# Tuning a minibinder against a Fido domain-containing protein

Target sequence: MRYLSISEVFELHDRIISSSGGLRGIRDINALESAVNQPRQTFDQKDLYPDIVTKAAAICFSLVMNHPFVDGNKRVGHAAMETFLILNGYEIISSVDEQERVMLELAAGKMSRINFSEWLNNHISHISG

Starting binder, 94 residues: DKLDELLHKLIKAVRHYQKNPDEKEKVAEKLEKIFKKAIKAIKENDDIGENEIFFKFVKAIFETFFGDAGEEAKKAFEQFEKDFEKVMRRKRRQ

The site on this Fido domain-containing protein has a hydrophobic center formed by Ile6, Phe10, Ile26 and Ile29. Its polar rim includes Ser5, Ser7, Asn30 and the acidic Glu11, Asp14 and Glu33. The binder meets this surface with helices 1 and 3.

Every structure and outcome here is a computational prediction, with no lab measurement behind it. Each round makes one mutation in the best binder so far, called the reference, and only improvements are carried forward.

## The Glu33 rim and the hydrophobic center

Round 1. After H8V, the binder is predicted to lose affinity relative to the reference. His8, on binder helix 1, rests against target Glu33 and hydrogen-bonds to it. Valine keeps no stable contact, and binder Ile53 also loses touch with target Asp14. The acidic rim probably suits a side chain that can donate a hydrogen bond.

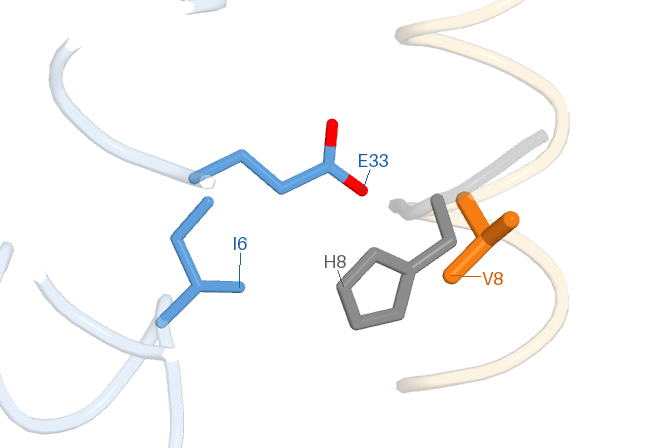
H8V with target Ile6 and Glu33, showing the old side chain in gray, the new one in orange and target residues in blue. In every panel, a dashed line is a polar contact in that particular model; the text follows the consensus of the predictions, so the two can differ.

Round 2. Taken on its own, I61T appears to favor modelled binding strongly, and it becomes the reference. On binder helix 3, threonine contacts target Ile29 just as isoleucine does. Nearby, binder Ile53 trades target Asp14 for Ser7, while binder Phe57 leaves target Ser7 and binder Ala60 eases off target Phe10. The smaller side chain may let the helix settle better, though the contacts do not explain so large a gain.

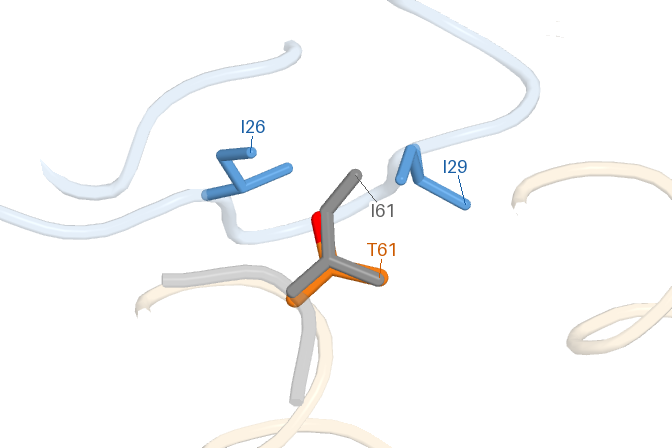
I61T with target Ile26 and Ile29.

Round 3. When I11K is introduced, the complex is predicted to be much weaker. Ile11, on binder helix 1, lies against target Ile29 and Glu33, but the lysine variant cannot be placed reliably. Although lysine could in principle pair with Glu33, burying a charge beside Ile29 probably costs more.

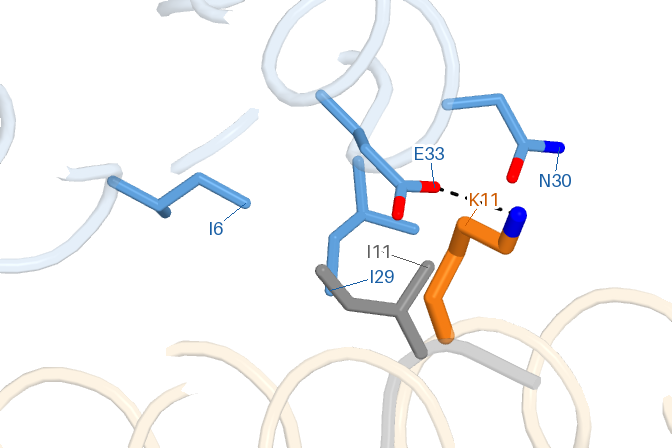
I11K with target Ile6, Ile29, Asn30 and Glu33.

Round 4. After I53V, the binder shows a large loss in predicted affinity. Both side chains reach from helix 3 to target Ser7 and Glu11. Elsewhere, binder Ala60 gains contact with target Phe10, and binder Asp4 loses a hydrogen bond to target Ser5. These modest shifts leave the heavy cost of shortening the side chain largely unexplained.

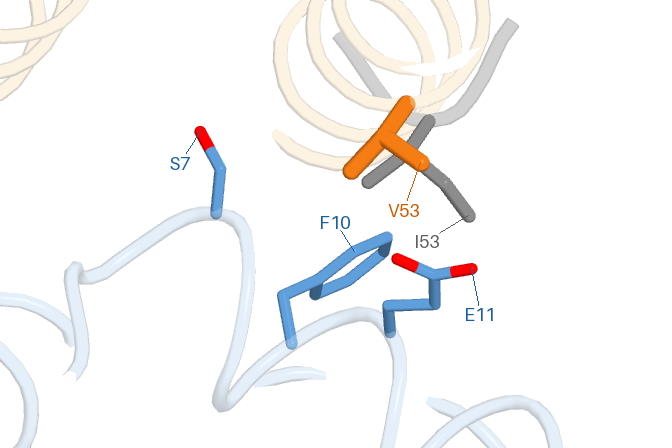
I53V with target Ser7, Phe10 and Glu11.

Round 5. By itself, I11H appears to disfavor modelled binding strongly. Isoleucine's fit against target Ile29 and Glu33 again gives way to an uncertain binding mode. Histidine is usually neutral, so the trouble at this position seems to extend beyond charge to polarity or shape.

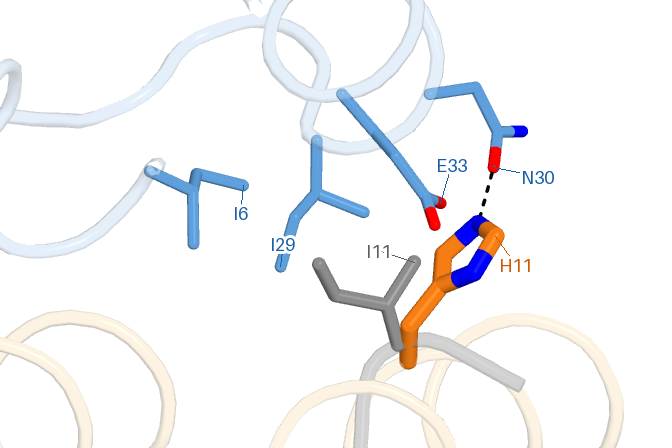
I11H with target Ile6, Ile29, Asn30 and Glu33.

## From the target's Ser5 to its Ile26 loop

Round 6. When D4E is introduced, the computed complex is tighter, and this variant becomes the reference. Asp4, near the start of binder helix 1, hydrogen-bonds to target Ser5 and Ser7. Glutamate lies against Ser5, keeps a bond to Ser7 and reaches the backbone of target Ile6. Binder His8 also takes over from binder Leu7 in touching Ile6. Backbone NH groups at the start of a helix are good partners for a carboxylate, and the extra methylene plausibly brings them within reach.

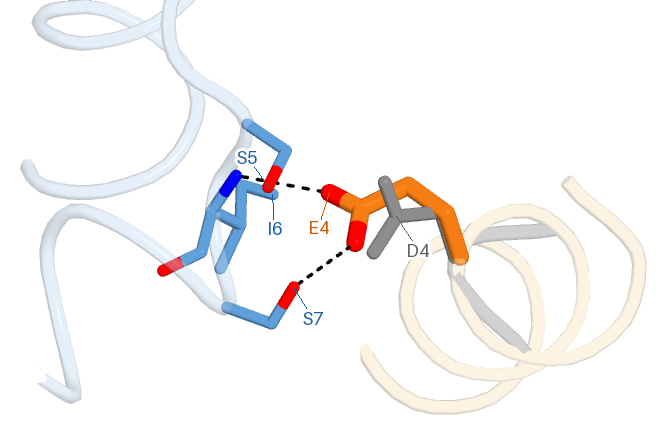
D4E with target Ser5, Ile6 and Ser7.

Round 7. After T64L, predicted affinity falls far below that of the reference. Thr64, on binder helix 3, only grazes target Ile26. Leucine makes fuller contact, but binder Phe65 loses its hold on Ile26, while binder Glu4 gains packing against target Ile6. Leucine may be displacing a better partner, so a new hydrophobic contact needs to be judged together with its neighbors.

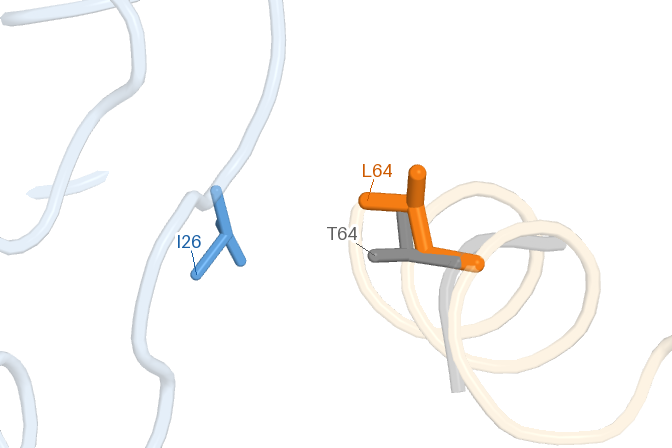
T64L with target Ile26.

Round 8. Taken on its own, I11D is predicted to disfavor binding strongly. Where isoleucine covers target Ile29 and Glu33, aspartate yields no dependable arrangement of the complex. Repulsion from Glu33 may contribute, but with lysine and histidine faring similarly, the simplest inference is that this position needs nonpolar packing.

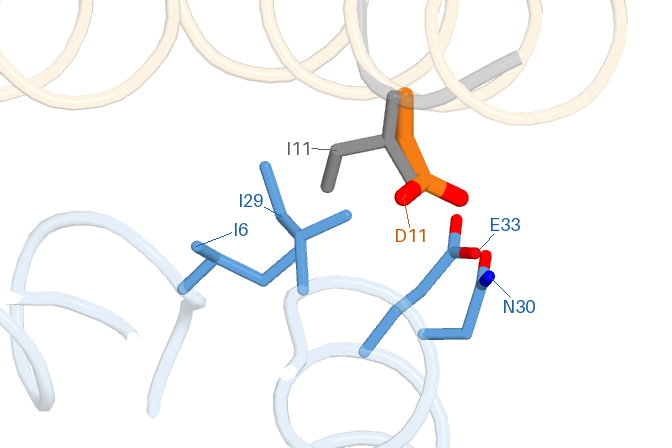
I11D, with the variant laid onto the earlier design's pose beside target Ile6, Ile29, Asn30 and Glu33.

Round 9. When R15Y is introduced, the complex is predicted to be about as tight as before, so the reference stays. Arg15, on binder helix 1, lies along target Asn30, hydrogen-bonds to it and forms a salt bridge with target Glu33. Tyrosine instead meets target Ile26, Asp28 and Ile29, with the binder docked differently. The new packing may offset the lost polar bonds, but the two residues are doing different jobs.

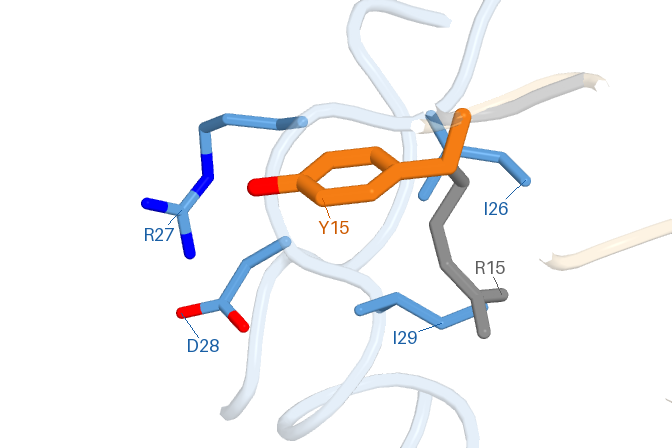
R15Y, with the old binder laid onto the new pose beside target Ile26, Arg27, Asp28 and Ile29.

## Along binder helix 3

Round 10. After F65L, the binder is expected to lose affinity. Its Phe65 ring spans target Ile26 and Ile29, whereas leucine finds no lasting contact. Binder Ala60 gains target Phe10 and Ile26, and binder His8 loses target Ile6. Leucine is hydrophobic too, so the ring's reach and broad surface are probably what matter.

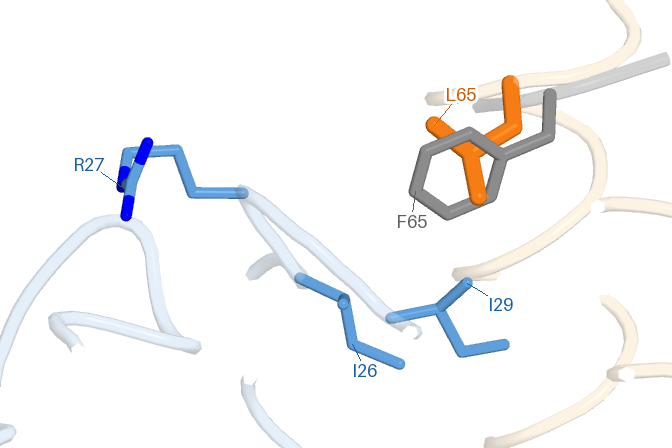
F65L with target Ile26, Arg27 and Ile29.

Round 11. On its own, T61G appears to disfavor computed binding sharply. Threonine's contact with target Ile29 disappears, although binder Glu4 adds packing against target Ile6 and a hydrogen bond to the backbone of target Ser7. Glycine likely leaves a gap and may loosen the helix. With threonine ahead of both isoleucine and glycine, an intermediate size seems to fit best.

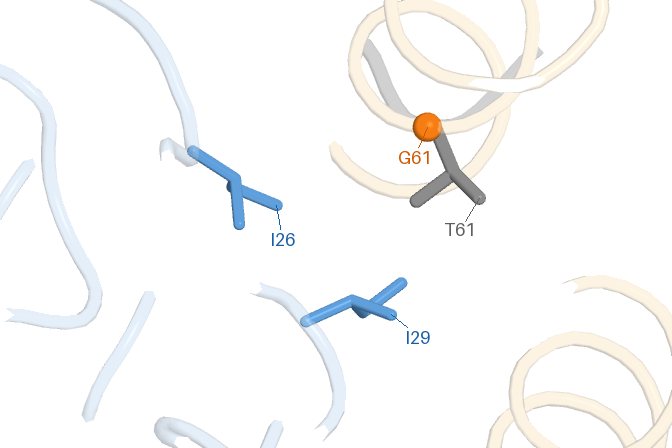
T61G with target Ile26 and Ile29.

Round 12. When K56R is introduced, the modelled complex is weaker. Lysine and arginine both lean on target Phe10 and form a salt bridge with target Asp14, and binder Glu4 gains packing against target Ile6. The contacts offer no clear cause, though arginine's bulkier tip may fit less comfortably.

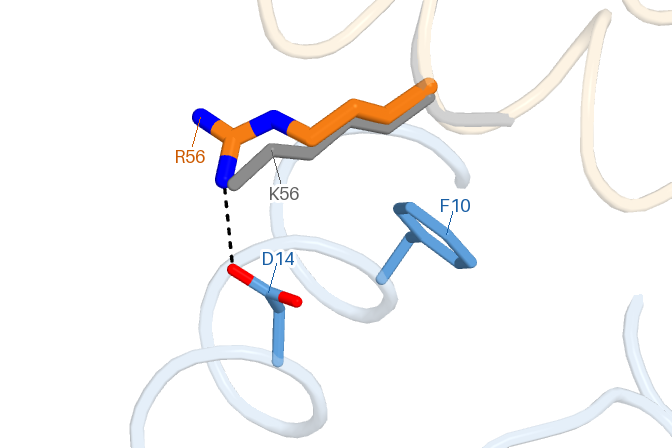
K56R with target Phe10 and Asp14.

Round 13. After A60Q, the binder shows a predicted gain in affinity and becomes the reference. Its Ala60 scarcely reaches target Phe10, while glutamine settles against that residue. Alanine also makes this contact in some less favored variants, so the benefit may come from the greater surface that glutamine's methylene groups can offer the ring.

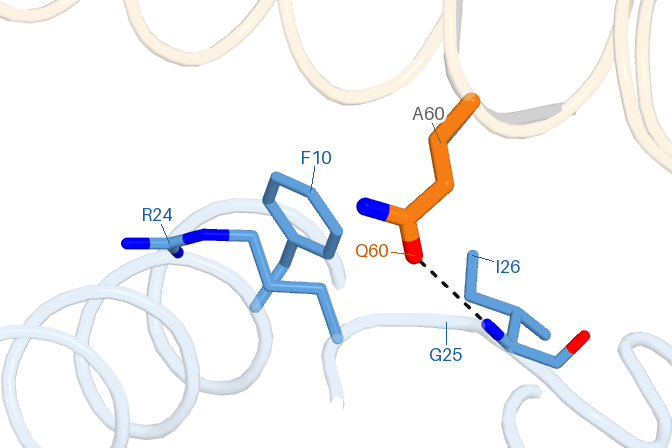
A60Q with target Phe10, Arg24, Gly25 and Ile26.

## A binder loop and the surface around target Ile6

Round 14. Taken on its own, D68K appears neutral for predicted binding, and the reference is unchanged. This binder position lies in a loop beyond helix 3, where neither side chain engages the target consistently. It is probably too distant for the charge reversal to matter.

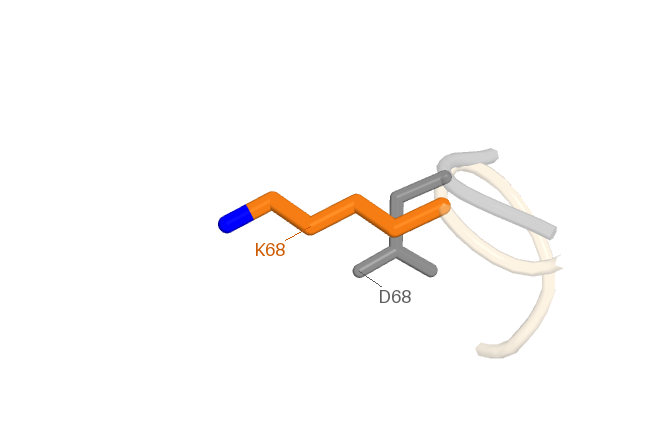
D68K, with no target residue close enough to be drawn.

Round 15. When E4Y is introduced, the complex is expected to be far weaker. In the current reference, binder Glu4 touches target Ser5 and hydrogen-bonds to the backbone of target Ile6 and Ser7, as well as to the Ser7 side chain. With tyrosine, the binder's placement becomes uncertain. A bulky, neutral ring presumably cannot reproduce the carboxylate's network.

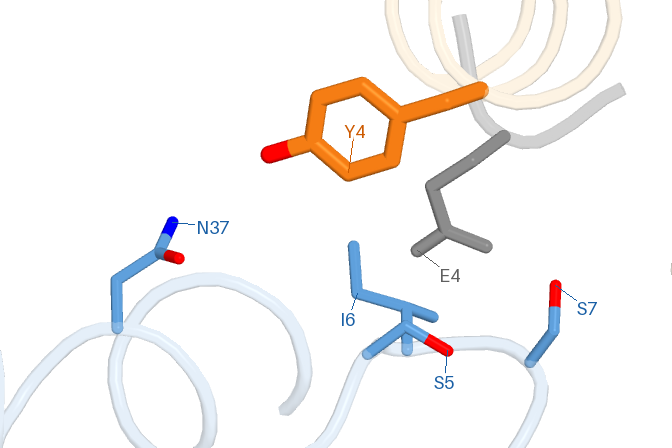
E4Y with target Ser5, Ile6, Ser7 and Asn37.

Round 16. After L7A, computed affinity drops relative to the reference. Leu7, on binder helix 1, sits against target Ser7. Alanine gives up that contact, and binder Glu4 loses its hydrogen bond to the serine's side chain. Leucine may therefore help hold a neighboring polar interaction in place.

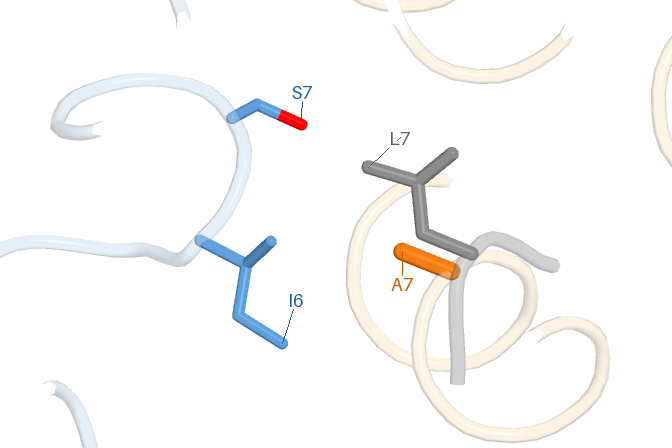
L7A with target Ile6 and Ser7.

Round 17. By itself, F57L appears to leave modelled binding about the same, so Phe57 is retained. From binder helix 3, the ring contacts target Ile6, Phe10, Ile26 and Ile29, of which leucine keeps only Phe10. Binder Phe65 gains target Asp28, while binder Leu7 and Thr61 lose target Ser7 and Ile29, respectively. The contacts do not explain why so much lost packing is tolerated.

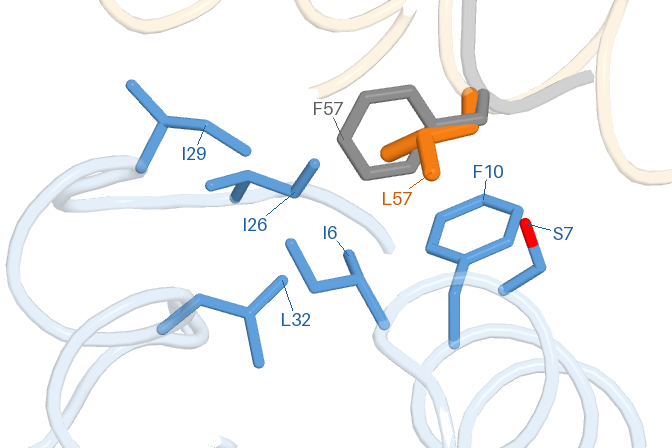
F57L with target Ile6, Ser7, Phe10, Ile26, Ile29 and Leu32.

## The whole interface

The best design carries I61T, D4E and A60Q. Its interface is modelled with confidence, and it is predicted to bind far better than the starting design.

Final sequence: DKLEELLHKLIKAVRHYQKNPDEKEKVAEKLEKIFKKAIKAIKENDDIGENEIFFKFVKQTFETFFGDAGEEAKKAFEQFEKDFEKVMRRKRRQ

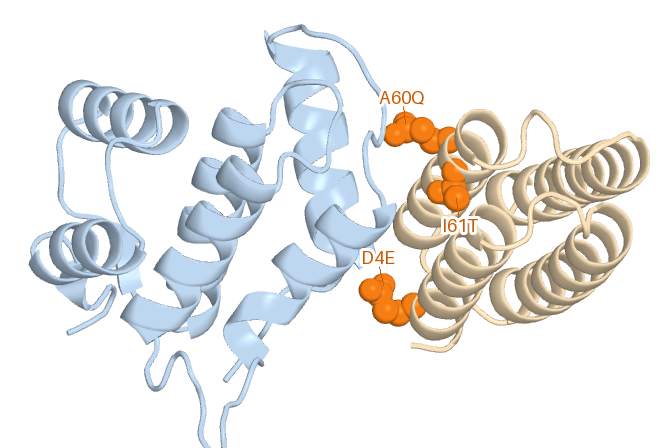
The final complex, with the target in pale blue, the binder in pale orange and the side chains changed by D4E, A60Q and I61T as orange spheres.

Over the target's hydrophobic center, the predictions favor closely sized binder side chains: nonpolar Ile11 and compact Thr61 against target Ile29, aromatic Phe65 across target Ile26 and Ile29, and the longer Gln60 against target Phe10. Binder position 57 accepts either phenylalanine or leucine.

At the rim, they favor binder Glu4 reaching the backbone of target Ile6 and Ser7, with binder Leu7 alongside. They also favor binder His8 bonding to target Glu33, binder Lys56 pairing with target Asp14, and isoleucine at binder position 53. Binder position 68 tolerates a charge reversal, and position 15 tolerates tyrosine, though with a changed pose.

The predictions argue against polar or charged residues at binder position 11, tyrosine at 4, glycine at 61, leucine at 64, and smaller side chains at 7, 8 or 65. Even conservative mutations deserve caution, since both I53V and K56R lower predicted affinity.